Tuning a minibinder against a YchJ-like domain

The starting design is a 91-residue helical minibinder, and it has no reliably predicted way of sitting on its target, a YchJ-like middle NTF2-like domain-containing protein from the PVC group. Every structure and every effect on binding described here comes from computation, with no experiment behind it.

Target: MHQKCLCHSNKPYEDCCKPFHLETQYPDPVQLMRSRFSAYALGLVNYIIETTHKEHPDFKKDLDVWKEEIEFFCEATEFVNLKIMEKEIFQTQANVTFIAYLKQDGNSIKLFEKSLFLKENERWLYHSGQVELLK

Starting design: MEEEEEERRRRRRELLRLLRRLLRALRRPDSDEEEIREVLKEIYDFLKQYEPDDPAVRENLDKLEDVINGGRNGRFKVLIEIFNLFVGNIF

Predicted structure:
């Protein structure tokens, strides 16, 4: 039985985010955003840390604290849907704009984010995002 | 400067540990009301000890008091609000 990927691409997990989660392939910026979303949904804490750019403010935190924050968010949140709104991909940086549809304790949350991804050593990493909660 | 930042990090770690204990207590099928109330009181005391005059902290102290003495409805909401306010965003 093929399970649909939790990034909501409508593809089987094996053909979508699994190669990236297993690190047998490196994602492009849109694939990276999708694979991080599904990683949160699956509780793949180390994947979130490993795909975060070293300049991100959270990267400088105590690693144990950072893992606990990610674990809390994963435990508290249901990852309902994801829609890509826009992408601008350049040679060493990219912007991906999306809406994440989340639930926490039965309450729906729409998270709008314009994420910045940077390319280092042929690998895309999440750098930062401009976040807005939609009504 | 560095001492203030280290103290802020220590307080953040302590608060996060308390919030995770509450989350697990609220979702564990075998947790009882006394266990949940104990963790809620620890969070309340923590916030009251360190930042009692901050308006955002005062608002959350009031919400905590209501859910400590009331029913379990709203406890998860207060937990999330405190997490977002003091620990930060994850995305």
């Amino acid at each position: 039985m093929h399970q649909k990927c939790l990034c909501h691409s409508n593809k089987p997990y094996e053909d979508c985010c699994k190669p990236f989660h297993l690190e047998t392939q490196y994602p492009d910026p849109v694939q990276l955003m999708r694979s991080r979303f599904s990683a949160y949904a699956l509780g793949l804490v180390n994947y979130i840390i490993e795909t975060t750019h070293k300049e991100h403010p959270d990267f400088k935190k105590d690693l144990d604290v950072w893992k606990e924050e990610i674990e809390f968010f994963c435990e508290a949140t249901e990852f309902v849907n994801l829609k890509i709104m826009e992408k601008e991909i350049f040679q060493t940086q990219a912007n991906v704009t999306f809406i994440a549809y989340l639930k926490q304790d039965g309450n729906s949350i729409k998270l709008f984010e314009k994420s910045l991804f940077l390319k280092e050593n042929e690998r895309w990493l999440y750098h930062s995002g401009q976040v807005e909660l939609l009504k | 400067m560095e001492e203030e930042e280290e103290e802020r990090r220590r307080r953040r770690r302590e608060l996060l540990r308390l919030l995770r204990r509450l989350l697990r207590a609220l979702r564990r099928p075998d947790s009882d009301e006394e266990e949940i109330r104990e963790v809620l009181k620890e969070i309340y005391d923590f916030l009251k000890q360190y930042e009692p005059d901050d308006p955002a902290v005062r608002e959350n102290l009031d919400k905590l008091e209501d859910v400590i003495n009331g029913g379990r409805n709203g406890r998860f909401k207060v937990l999330i609000e405190i997490f977002n306010l003091f620990v930060g965003n994850i995305f």

All mutations are in the binder, and each candidate is built from the best design so far and compared with it.

1. Problem: Is the binder predicted to be weaker or stronger with R20K? Solution: Neither; the predictions are about level. This swap in helix 1 keeps the positive charge, and the binder finds no dependable placement with either side chain, so there are no contacts to compare. R20 stays.

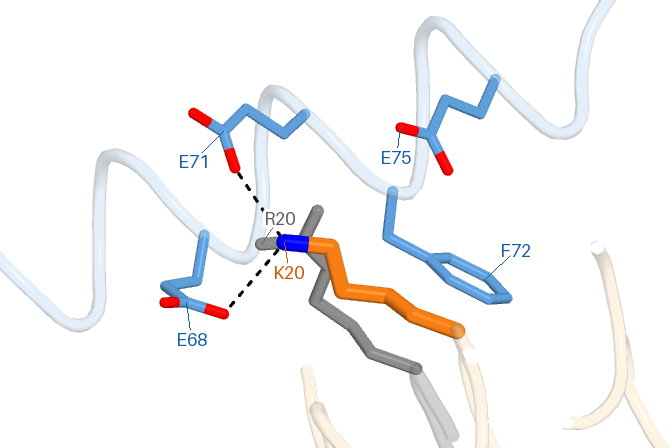
R20K near target E68, E71, F72 and E75, with the old side chain gray, the new one orange and target residues blue. Here and below, any dashes link polar atoms that lie close in one sampled model; some don't hold up in repeat predictions, and the text doesn't count them.

2. Problem: Is the R12W variant predicted to bind more tightly than the best design so far? Solution: Yes, far more tightly in the model. The binder now settles into a defined position, where W12 in helix 1 lies against target E69 and hydrogen-bonds to it. Tryptophan offers a broad, rigid ring and a hydrogen-bond donor together, which may anchor the helix better than flexible arginine. R12W is carried forward.

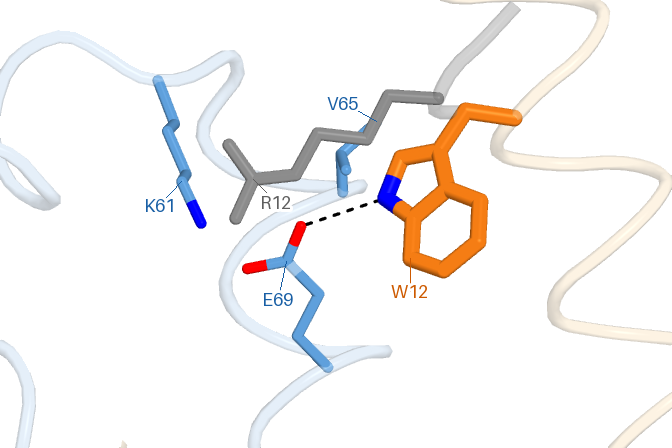
R12W with target K61, V65 and E69.

3. Problem: What would you expect L23R to do to binding strength, if anything? Solution: Probably weaken it a great deal. L23 in helix 1 nestles against target F72, E75 and A76, whereas with arginine the binder has no reliable placement. A charged group probably fits poorly into this largely nonpolar contact. L23 stays.

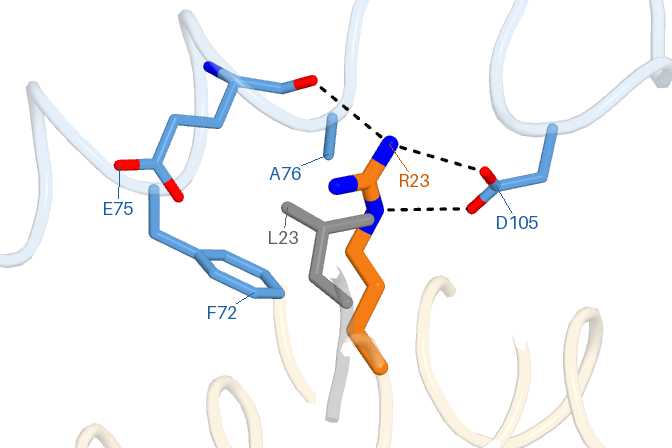
L23R with target F72, E75, A76 and D105.

4. Problem: Do F76L and F91N together leave predicted binding better or worse? Solution: Worse, by prediction. F76 in helix 4 rests on target A76, Q104 and D105, while leucine only grazes D105. F91, at the end of the binder's tail, sits among target Y40, F73, F79, L102 and L111, with a backbone hydrogen bond to Y126; asparagine merely brushes F73. Binder R27, I80 and I90 also lose contacts. Lost aromatic packing is the likely cause, though the blame cannot be divided here. Neither mutation is kept.

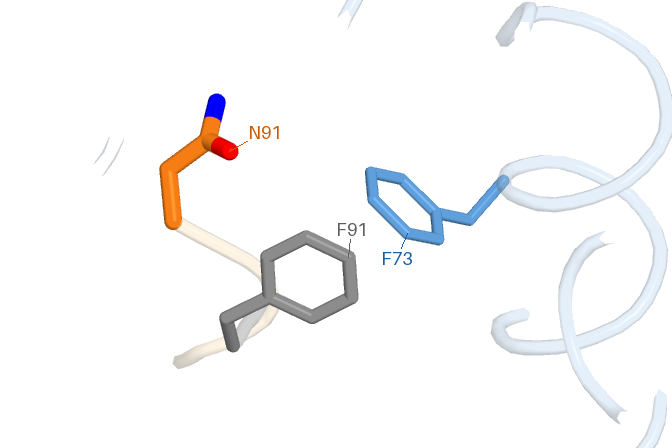
F91N beside target F73, with the old binder overlaid on the new pose.

5. Problem: Does L79W push the computed affinity up or down? Solution: Down, and steeply, in the model. Binder L79 in helix 4 leans on target F72, and with tryptophan no trustworthy arrangement emerges. The larger ring may crowd a space that leucine already fills. L79 stays.

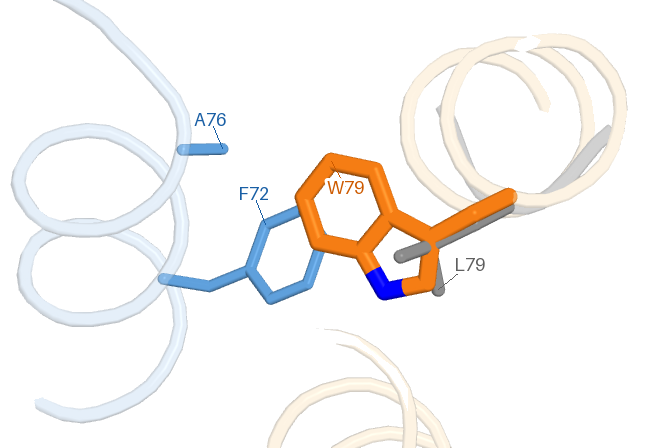
L79W with target F72 and A76, the variant overlaid on the earlier design's pose.

6. Problem: Compare the variant carrying R27N and F76W with the best design so far: which is predicted to bind more tightly? Solution: The best design so far keeps the predicted lead. R27 in helix 1 hydrogen-bonds to the backbone of target E75, while asparagine, perhaps too short, makes no lasting contact. Binder W76 still meets target A76 and D105 but lacks phenylalanine's contact with Q104. Either loss could matter, and both mutations are dropped.

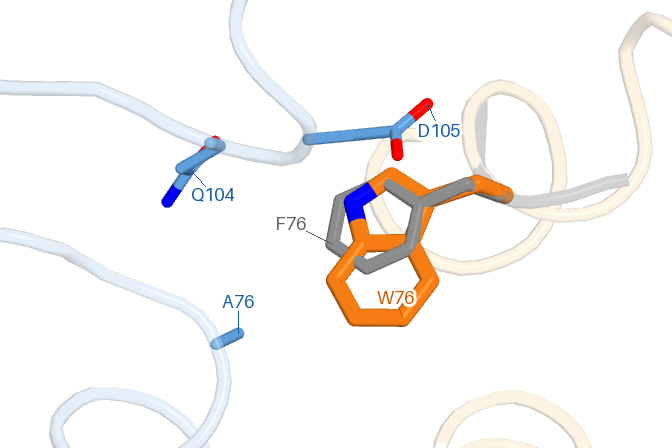
F76W with target A76, Q104 and D105.

7. Problem: Weaker or stronger: the modelled binder with V87L? Solution: Much weaker, as modelled. V87, in the tail after helix 4, presses against target E69, and with leucine the binder's position becomes uncertain. The old contact does not explain so large an effect, though the longer, differently branched side chain may disturb the tail's path. V87 stays.

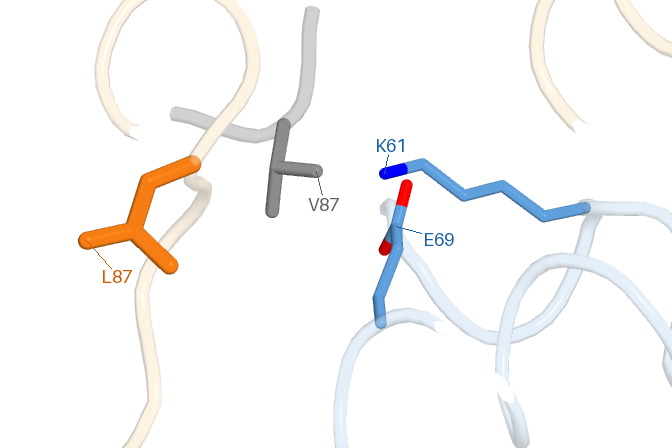
V87L with target K61 and E69.

8. Problem: Is the F76K variant expected to bind more tightly than the best design so far? Solution: No, it is expected to bind far less tightly. The ring's contacts with target A76, Q104 and D105 give way to a binder with no settled position. Lysine might seem a good partner for D105, but this spot appears to need a flat packing surface more than a charge. F76 stays.

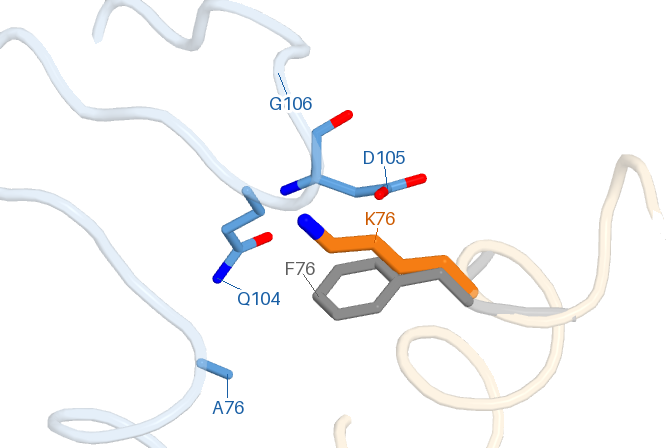
F76K with target A76, Q104, D105 and G106, the variant overlaid on the earlier design's pose.

9. Problem: What would you expect L19K and F83V together to do to binding? Solution: Probably weaken it severely. L19 in helix 1 and F83 in helix 4 both touch target F72, and F83 also reaches target E69. The variant cannot be placed with confidence. Adding a charge on one side of F72 and shrinking a ring on the other plausibly spoils its hydrophobic surroundings, though neither change is tested alone. Both are dropped.

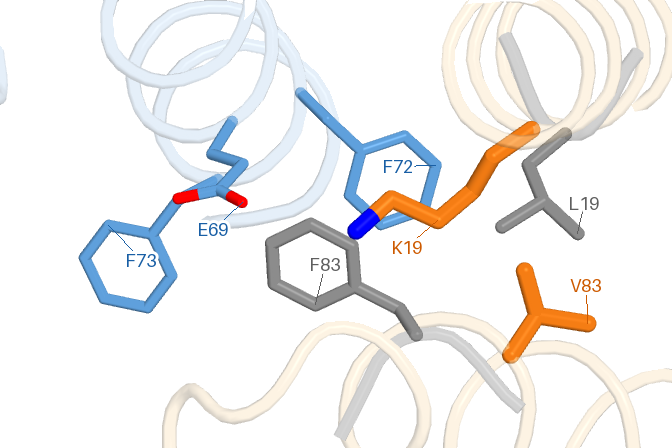
F83V and L19K with target E69, F72 and F73, the variant overlaid on the earlier design's pose.

10. Problem: Do R9L and G88K together leave predicted binding better or worse? Solution: Far better, by prediction. In helix 1, R9 only skims target D62 and V65, while leucine packs against both. In the tail, G88 has no regular partner, and lysine lightly touches target D58. The tail's contacts also shift: binder I90 gains packing with target E69 and I70 but loses it with Y40, and binder F91 trades target L102 for A100. Added nonpolar contact or a reseated tail could be responsible, so neither mutation takes sole credit. Both are carried forward.

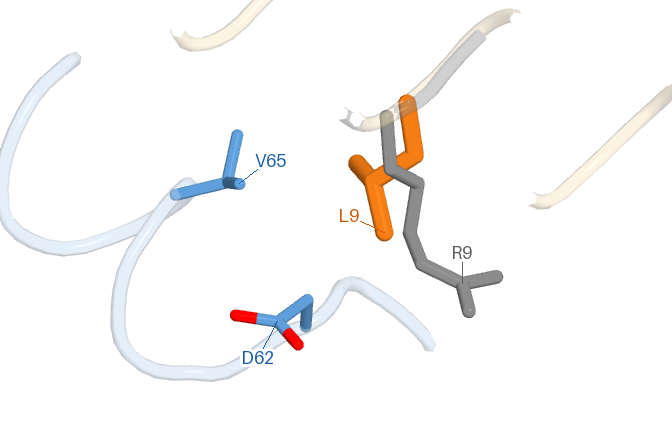
R9L with target D62 and V65.

11. Problem: On this updated design, does L23R push the computed affinity up or down? Solution: Sharply down, in the model. This time the binder keeps a defined position. R23 touches target F72 and A76, hydrogen-bonds to the E75 backbone and forms a salt bridge with D105. Other contacts appear too, but binder R13 and R17 lose their salt bridges to target E68, and binder R20 stops packing on target E71. Accommodating arginine seems to shift helix 1 at a cost the new bonds cannot repay. L23 stays.

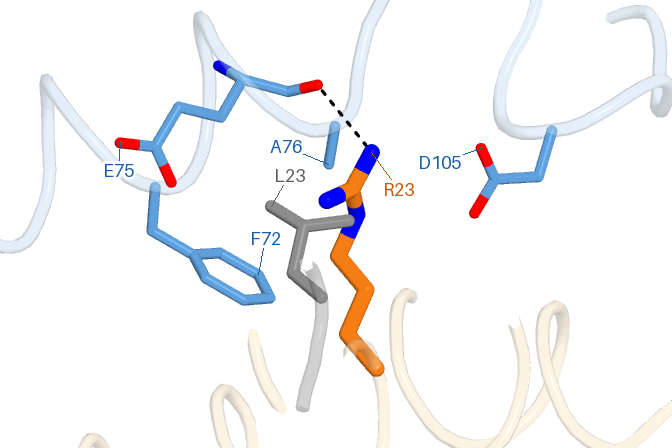
L23R with target F72, E75, A76 and D105.

12. Problem: Compare the F86H variant with the best design so far: which is predicted to bind more tightly? Solution: Neither; the predictions look equivalent. Position 86 in helix 4 makes no persistent target contact with either ring, which probably explains why a more polar one is tolerated. F86 stays.

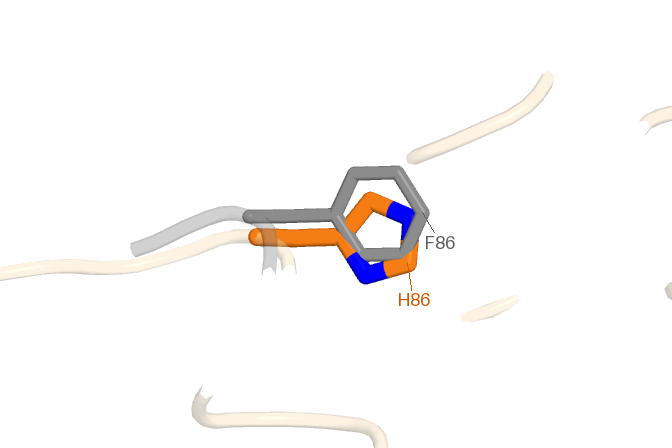
F86H, with no target residue close enough to draw.

13. Problem: Weaker or stronger: the modelled binder with F76L alone? Solution: Weaker, as modelled. Leucine keeps the contact with target D105 but gives up A76 and Q104, and binder L16 and I80 lose their packing on target F72. Being hydrophobic is apparently not enough here. With tryptophan and lysine also appearing in poorer candidates, phenylalanine's particular size and shape seem to matter. F76 stays.

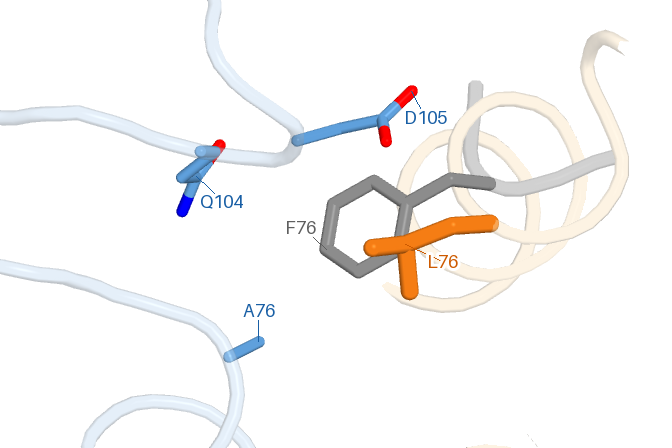
F76L with target A76, Q104 and D105.

14. Problem: Is the variant with R8D and F86H predicted to bind more tightly than the best design so far? Solution: No, about as tightly in the model. Neither position 8 in helix 1 nor position 86 engages the target consistently, before or after. Even a charge reversal seems to matter little when the side chain has no partner across the interface. Neither mutation is kept.

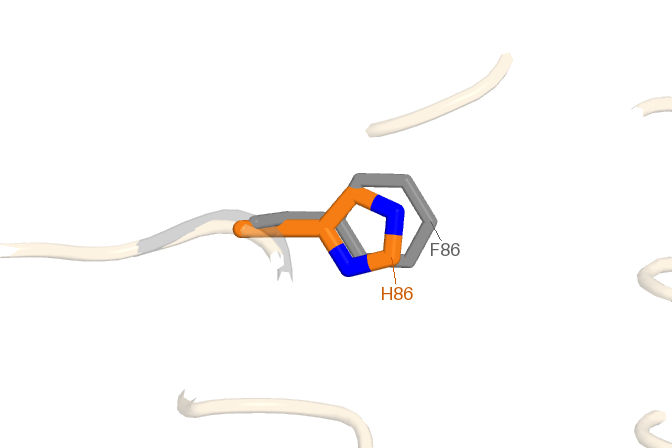
F86H in the double mutant, with no target residue close enough to draw.

15. Problem: What would you expect F91R to do to binding strength, if anything? Solution: Probably weaken it greatly. Binder F91 fills a pocket lined by target F37, Y40, F73, F79, F98, A100 and L111. Arginine leaves that pocket for a salt bridge with target D58. Binder I90 loses its backbone hydrogen bond to target Y40, and binder R13 and R17 let go of target E68, with R13 turning to D62. An ion pair appears to be a poor substitute for a buried ring. F91 stays.

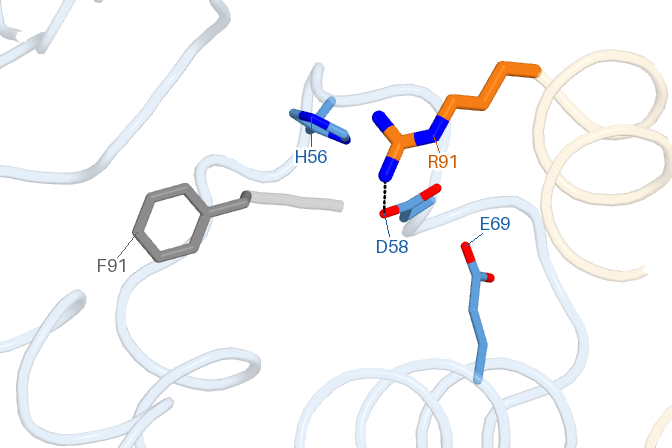
F91R with target H56, D58 and E69, the old binder overlaid on the new pose.

16. Problem: Do W12R and F91R together leave predicted binding better or worse? Solution: Far worse, by prediction. The pair removes both the tryptophan on target E69 and the phenylalanine in the pocket, and the binder has no credible placement. Since F91R alone still leaves it in a defined position, W12 probably helps hold it there. Both mutations are dropped.

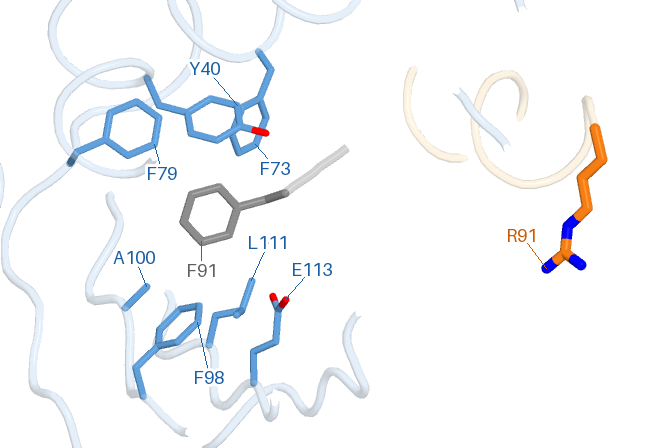
F91R with target Y40, F73, F79, F98, A100, L111 and E113, the variant overlaid on the earlier design's pose.

17. Problem: Does R27Q push the computed affinity up or down? Solution: Up, in the model. Glutamine keeps arginine's hydrogen bond to the backbone of target E75, so that bond needs no positive charge. Its extra carbon may give it the reach that asparagine lacks. The only other change is that binder I80 loses its packing on target Q104, so the contacts do not explain the gain. R27Q is carried forward.

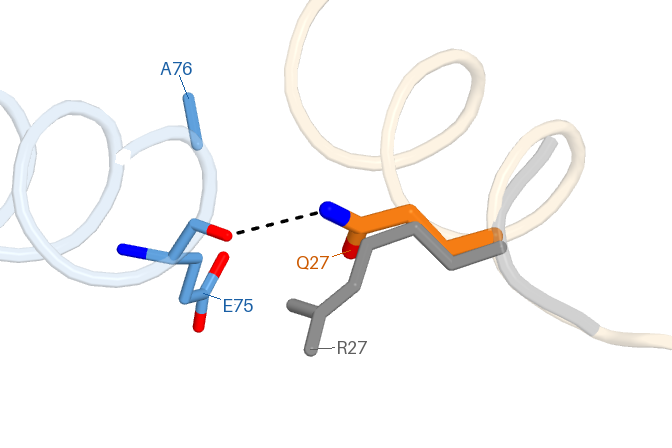
R27Q with target E75 and A76.

18. Problem: Compare the N84V variant with the best design so far: which is predicted to bind more tightly? Solution: The best design so far, by a wide predicted margin. N84 in helix 4 has no sustained target contact, yet with valine the binder's position is no longer dependable. Contacts cannot account for this; valine's branching near the backbone may unsettle the helix leading into the tail. N84 stays.

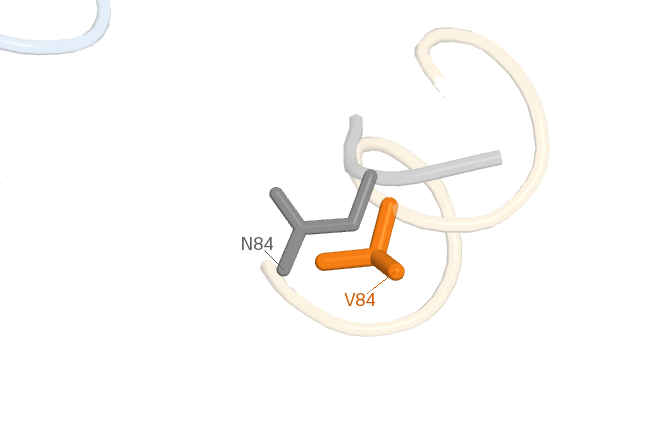
N84V, the variant overlaid on the earlier design's pose, with no target residue close enough to draw.

The best design overall is candidate 17, which carries R9L, R12W, R27Q and G88K. It has a confidently modelled interface and is predicted to bind far better than the start.

Final design: MEEEEEERLRRWRELLRLLRRLLRALQRPDSDEEEIREVLKEIYDFLKQYEPDDPAVRENLDKLEDVINGGRNGRFKVLIEIFNLFVKNIF

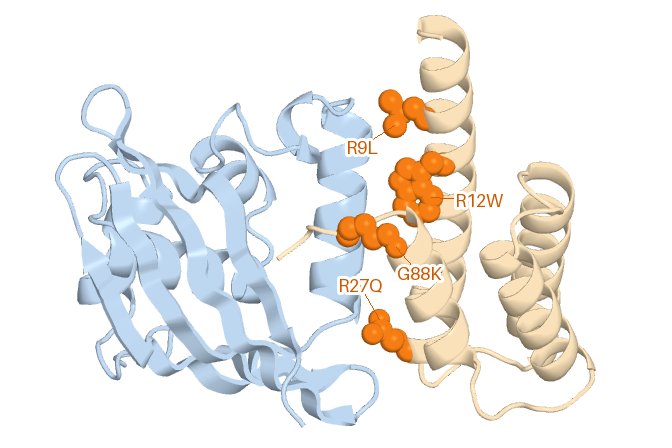
The final complex, with the target pale blue, the binder pale orange and side chains that differ from the start as orange spheres.

What does this target want from a binder? The predictions favor two hydrophobic anchors. The target's aromatic pocket takes binder F91, supported by I90 and its backbone hydrogen bond to target Y40. Target F72 is surrounded by binder L16, L19, L23, L79, I80 and F83. Nearby, the models prefer phenylalanine at binder position 76, against target Q104 and D105, and tryptophan at 12 and valine at 87, both against target E69.

Polar groups belong along the edge. Binder R17, R20 and R24 form salt bridges with target E68, E71 and E75, and position 27 does best with glutamine bonding to the target's backbone. Leucine at binder position 9 and lysine at 88 are favored as a pair, although neither is among the final design's firm contacts.

The predictions argue against putting charges at binder positions 23, 76 or 91, even where a salt bridge is on offer, and against enlarging L79 or V87 or shrinking F76. Binder positions 8 and 86 tolerate the changes tried, but N84 is best left alone, since a residue can matter without touching the target.